# Edits to a minibinder for a DUF1579 protein

The target was a DUF1579 domain-containing protein from Actinomycetota.

Target sequence: MTTNPALQPLEFLVGDWEMDLFNAEFLPDPETRVRGSATFAWVEQGAALVMRQGDNATWIIGRDDSADDFHVLYSDDRGVSRVYRMTFDGHRWTLQRNTAEFSQRFEATIGTEGTTIEGRWEKSFDAGENWQHDFNINYTKTTP

Starting binder sequence: MRSVYEERREEFLEVLERMREEARKRGVEAFELYDEYVEELVEELGVSRDEAKRAIKEYMFELLKKLFGGE

All structures and binding effects described here were predicted, not measured.

## Phe31His and Phe68Ile

Phe31His with Phe68Ile was predicted to be unfavorable for binding, and the starting design remained the baseline. The binder's Phe31, in a loop, had rested against target Glu25 and Phe26, while Phe68, in helix 3, covered a largely nonpolar patch including target Met19, Leu21, Val34 and Ile137. The mutant could not be placed reliably, so either polar histidine or β-branched isoleucine might have been responsible.

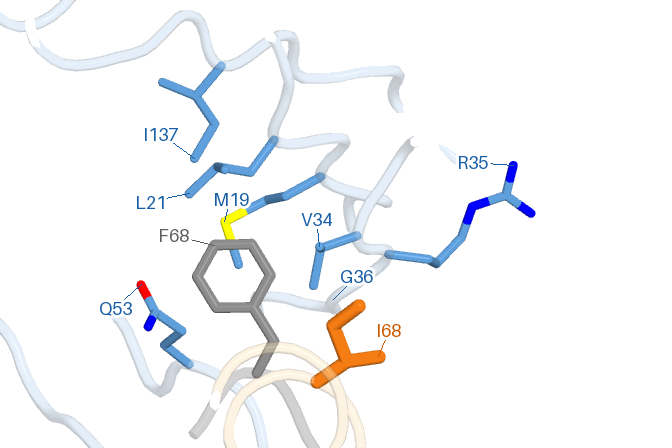
Phe68Ile laid onto the earlier pose near target Met19, Leu21 and Val34, with the old side chain gray, the new one orange and target residues blue. Dashes in these pictures mark polar contacts in a single prediction; the text counts only contacts that most of the models share.

## Phe61Met and Lys65Ala

Placed in the baseline, Phe61Met and Lys65Ala shifted predicted binding unfavorably and were dropped. In helix 3, Phe61 had lain against target Leu27, Pro28, Thr32 and Val34, whereas Lys65 only grazed Val34. No dependable pose emerged; flexible methionine may have been a poor substitute for a flat ring.

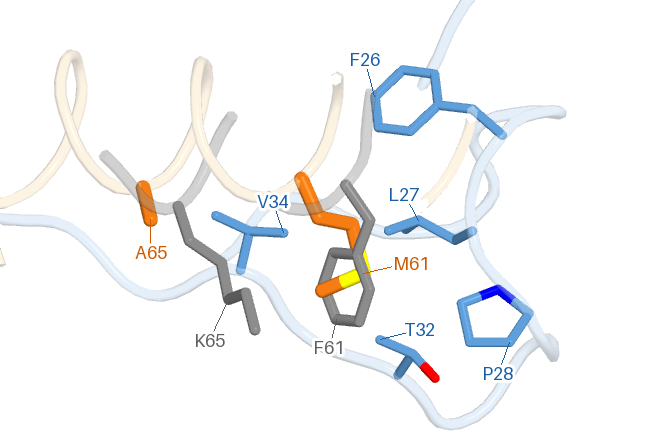
Phe61Met and Lys65Ala beside target Leu27, Pro28, Thr32 and Val34.

## Glu29Met, Phe61Trp and Lys65Ile

Modelled binding moved downward after Glu29Met, Phe61Trp and Lys65Ile, and the baseline stood. The binder's loop residue Glu29 had formed salt bridges with target Arg78 and Arg82, which methionine cannot make. Tryptophan may also have crowded the Phe61 site, but the pose was too uncertain to tell.

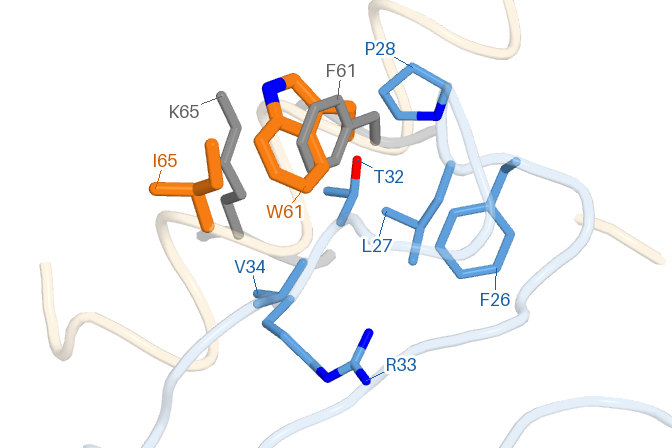
Phe61Trp and Lys65Ile near target Leu27, Pro28 and Val34.

## Lys57Ile and Gly69Thr

Lys57Ile with Gly69Thr was computed to be unfavorable and was discarded. Lys57 in helix 3 had leaned on target Phe26, and the loop residue Gly69 brushed target Asn56. The mutant had no trustworthy pose, perhaps because lysine's reach or glycine's backbone freedom was lost.

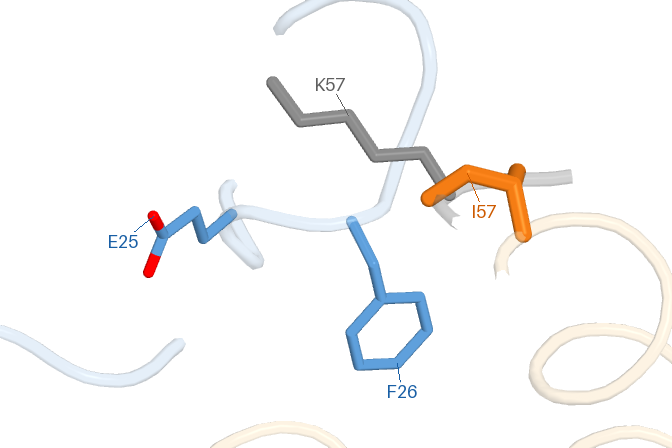
Lys57Ile beside target Glu25 and Phe26.

## Glu29Tyr, Leu64Phe and Phe68Gln

Glu29Tyr, Leu64Phe and Phe68Gln shifted predicted binding unfavorably, leaving the baseline unchanged. Leu64 in helix 3 had nestled against target Leu21, Phe26 and Val34. The mutant enlarged it, removed the charge of Glu29 and put an amide where Phe68 had met nonpolar residues. Any of these could explain why its placement was unresolved.

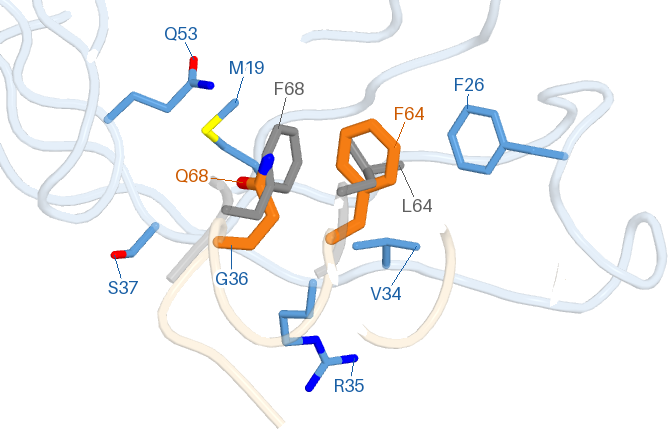
Leu64Phe and Phe68Gln near target Met19, Phe26, Val34 and Gln53.

## Phe31Tyr, Phe61Asp and Lys65Ile

Per the model, Phe31Tyr, Phe61Asp and Lys65Ile lowered binding, and they were not kept. No reliable complex was obtained. Tyrosine preserved the ring at binder position 31, while aspartate brought a charge to the mostly nonpolar Phe61 site, plausibly the costlier change.

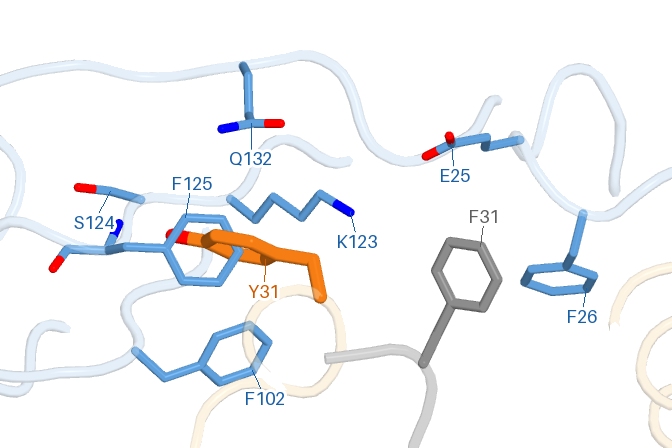
Phe31Tyr laid onto the earlier pose near target Glu25, Phe26 and Phe102.

## Glu29His, Leu67Met and Phe68Tyr

Glu29His, Leu67Met and Phe68Tyr were together unfavorable for predicted binding and were set aside. Leu67 in helix 3 had touched target Asp76, but the new contacts could not be established. Losing the carboxylate of Glu29, or adding a hydroxyl to the ring of Phe68, may have hurt.

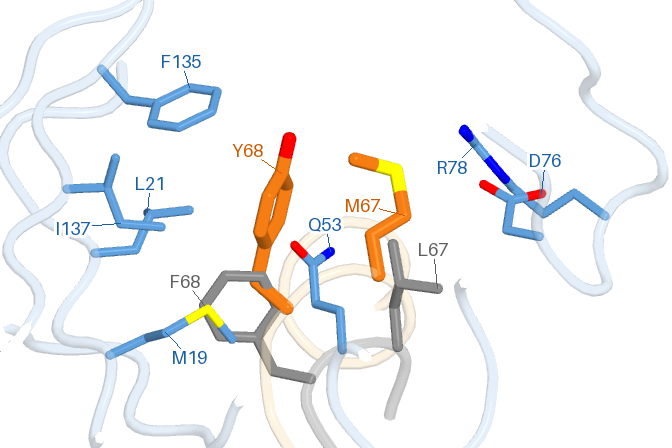
Leu67Met and Phe68Tyr near target Met19, Leu21, Gln53 and Asp76.

## Arg20Asp, Phe31Tyr and Phe68Leu

Arg20Asp, Phe31Tyr and Phe68Leu shifted predicted binding very favorably, and this mutant became the baseline. Tyr31 kept the contact with target Phe26 and hydrogen-bonded to target Asp134, as phenylalanine could not. Leu68 retained target Leu21, Val34 and Gln53 and gained a backbone-to-backbone hydrogen bond with Ser37; its smaller side chain perhaps let the main chain approach.

Position 20, in helix 1, made no persistent contact before or after. Elsewhere, the backbone of binder Val28 gained a hydrogen bond to target Arg82, and binder Glu32 met target Lys123, though it also neared the like-charged Asp134. No single edit could be credited.

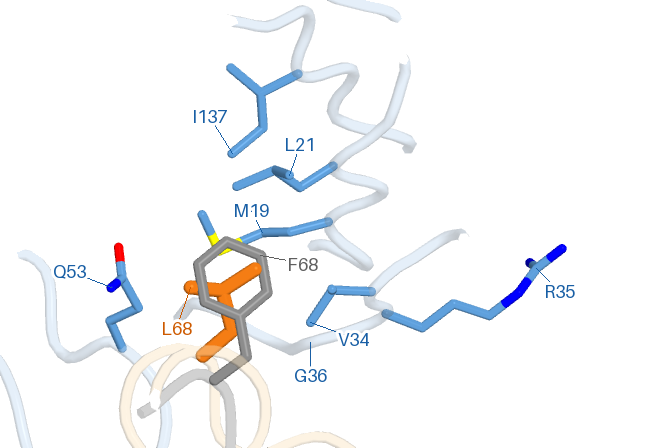
Phe68Leu among target Met19, Leu21, Val34 and Gln53.

## Lys57Val and Gly69His

Modelled binding moved sharply downward after Lys57Val and Gly69His, which were dropped. In the baseline, Lys57 lay along target Phe26, Leu27 and Pro28 and hydrogen-bonded to the backbone of Glu25, a bond valine's side chain cannot form. Gly69 skimmed target Gly36, Ser37 and Gly54, possibly leaving little room for histidine. The mutant's pose was uncertain.

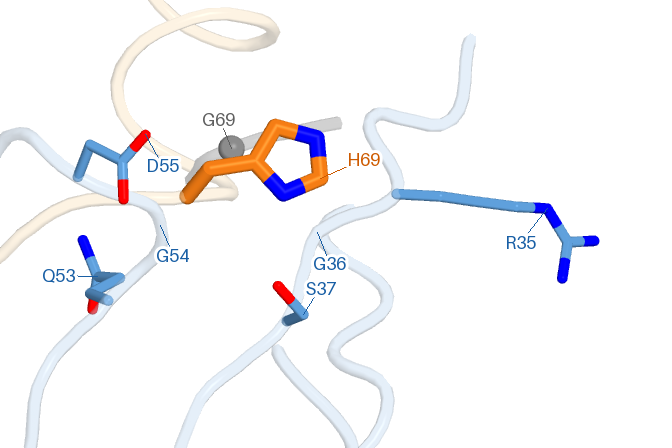
Gly69His laid onto the earlier pose beside target Gly36, Ser37 and Gly54.

## Arg54Lys, Gly69Asp and Gly70Leu

Arg54Lys, Gly69Asp and Gly70Leu were predicted to be strongly unfavorable and were not retained. Arg54 in helix 3 had no lasting contact, while Gly70 lightly touched target Arg35 and Gly36. The model found no convincing placement, perhaps because the binder's tail needed its glycines to lie near this strand.

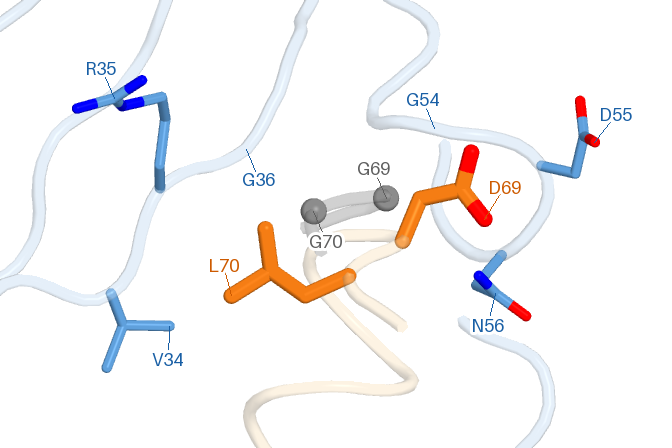
Gly69Asp and Gly70Leu near target Arg35, Gly36 and Gly54.

## Gly27Trp and Leu68Met

Gly27Trp and Leu68Met shifted computed binding very unfavorably, and the baseline stayed. The backbone of the binder's loop residue Gly27 had hydrogen-bonded to target Arg97, but Trp27 made no stable contact. The pose moved, separating binder Val28 from target Arg82 and Phe102. Met68 still touched target Leu21 and Val34 and kept the Ser37 bond, suggesting that the trouble lay mainly in the loop.

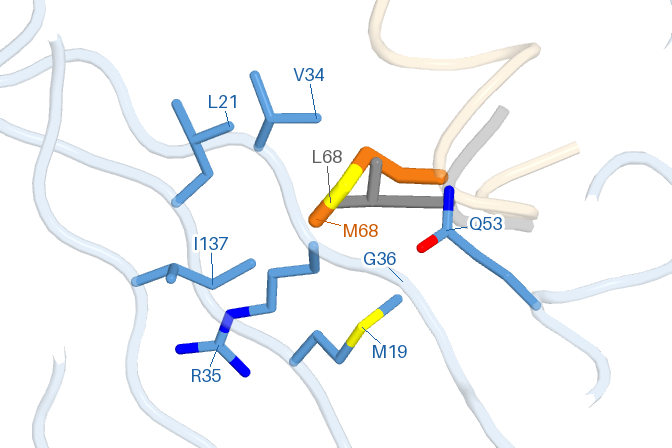
Leu68Met among target Met19, Leu21 and Val34.

## Gly27Val, Arg54His and Leu68Arg

Predicted binding fell steeply after Gly27Val, Arg54His and Leu68Arg, and all were discarded. No credible pose remained. Valine may have restricted the loop that bonded to target Arg97, and arginine brought a charge to the nonpolar site of Leu68.

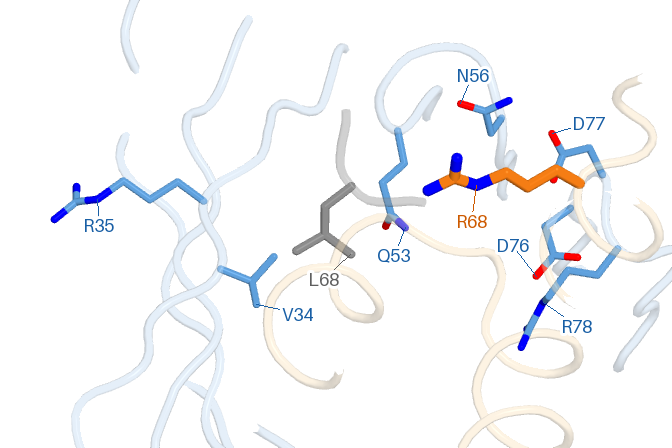
Leu68Arg laid onto the earlier pose, with target Val34, Gln53, Asp76 and Arg78.

## Tyr34Leu and Lys53Glu

Tyr34Leu with Lys53Glu was favorable for predicted binding and gave the new baseline. Neither position, in helices 2 and 3 respectively, consistently touched the target before or after. Contacts did not explain the gain, which might have reflected the binder's own packing or charge.

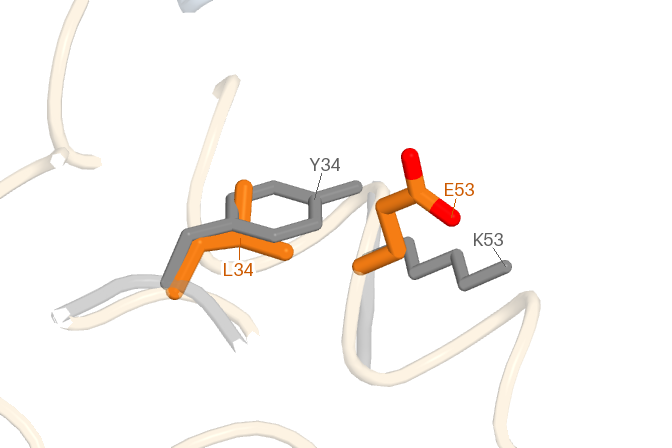
Tyr34Leu and Lys53Glu, with no target residue close enough to draw.

## Ile56Leu and Met60Ala

Ile56Leu and Met60Ala shifted modelled binding favorably and were carried into the baseline. Position 56 stayed clear of the target, and Ala60, like Met60, only grazed target Phe26. Binder Arg24 exchanged target Gly79 for Arg78, Glu32 reached target Phe26, and Glu29 lost target Phe102 and Gln104. Leucine and alanine both suit helices, so helix 3 may have settled better.

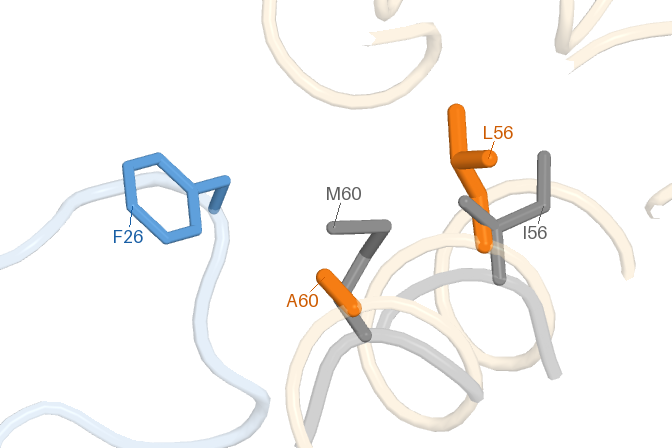
Ile56Leu and Met60Ala, with target Phe26.

## Met19Leu and Phe61Tyr

Per the model, binding moved far downward after Met19Leu and Phe61Tyr, which were not kept. Binder position 19, in helix 1, stayed off the target, and Tyr61 touched the same residues as Phe61. Binder Arg24, however, lost target Arg78 and Val80, and Glu32 exchanged target Phe26 for Lys123. The edited residues' own contacts did not explain the drop.

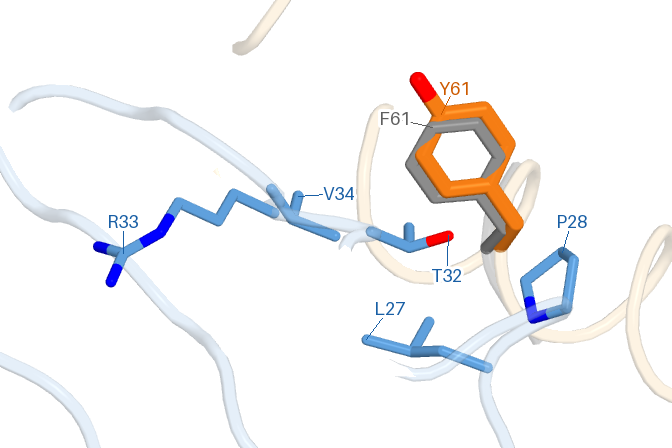
Phe61Tyr against target Leu27, Pro28, Thr32 and Val34.

## Met1Pro and Met19Leu

Met1Pro with Met19Leu was predicted to be unfavorable, and the baseline held. Neither binder position engaged the target, yet Arg24 again lost target Arg78 and Val80. This recurrence suggested an indirect effect of Met19Leu on helix 1.

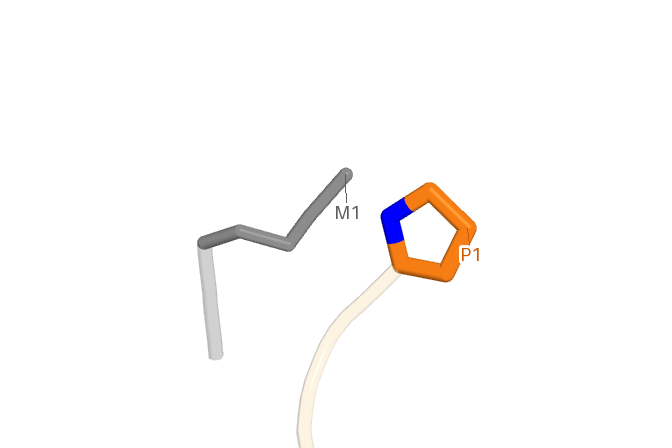
Met1Pro, with the old binder laid onto the new pose and no target residue close enough to draw.

## Met19Leu, Lys25Arg and Phe61Tyr

Met19Leu, Lys25Arg and Phe61Tyr shifted predicted binding unfavorably and were dropped. Tyr61 preserved the ring's contacts, but binder Arg24 lost the same partners, and Arg54 lost a hydrogen bond to the backbone of target Pro28. The decline was milder than without Lys25Arg, although that helix 1 position made no regular target contact.

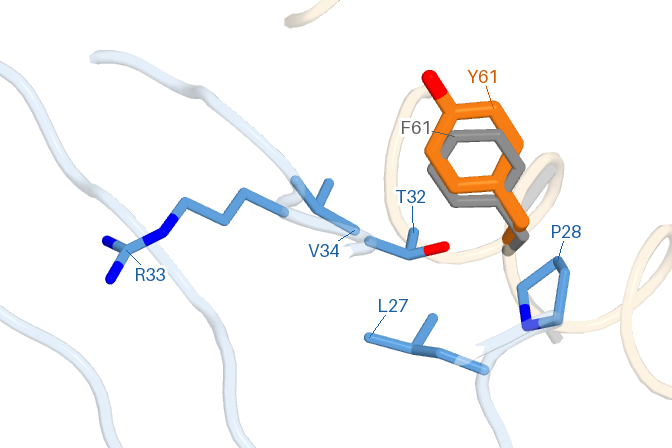
Phe61Tyr beside target Leu27, Pro28, Thr32 and Val34.

## What the target favors

The best design carried Arg20Asp, Phe31Tyr, Tyr34Leu, Lys53Glu, Ile56Leu, Met60Ala and Phe68Leu. It had a confidently modelled interface and far better predicted binding than the start.

Final binder sequence: MRSVYEERREEFLEVLERMDEEARKRGVEAYELLDEYVEELVEELGVSRDEAERALKEYAFELLKKLLGGE

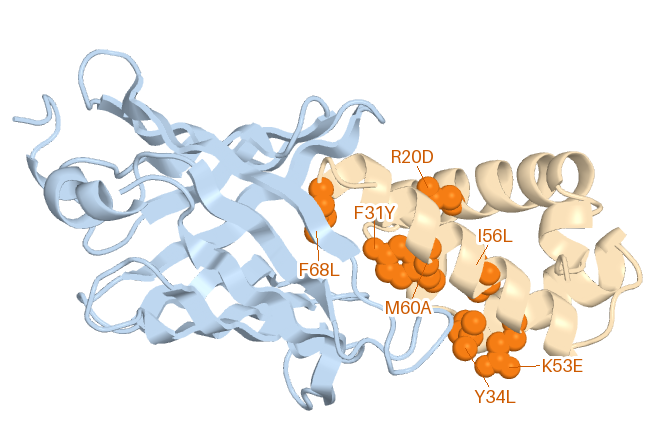
The final complex, with the target pale blue, the binder pale orange and side chains that differ from the start as orange spheres.

The predictions favored a hydrophobic face on helix 3: Phe61 against target Leu27, Pro28, Thr32 and Val34, Leu64 against Phe26 and Val34, and Leu68 against Met19 and Leu21, its backbone bonded to Ser37. Binder Lys57 and Tyr31 supplied a long chain and a ring beside target Phe26, although the Tyr31 bond to Asp134 did not persist.

Complementary charges surrounded this face. In the final model, binder Asp20 paired with target Arg78, Glu29 with Arg78 and Arg82, and Glu32 with Lys123. Binder Arg26, Arg54 and Lys66 paired with target Glu101, Asp29 and Asp77, respectively.

The predictions also favored keeping the binder's Gly27, Gly69, Gly70 and Met19, and avoiding loss of the charge at 29, short branched residues at 57, and polar or charged groups at 61 and 68. Every mutant combined edits, so these preferences remained inferences.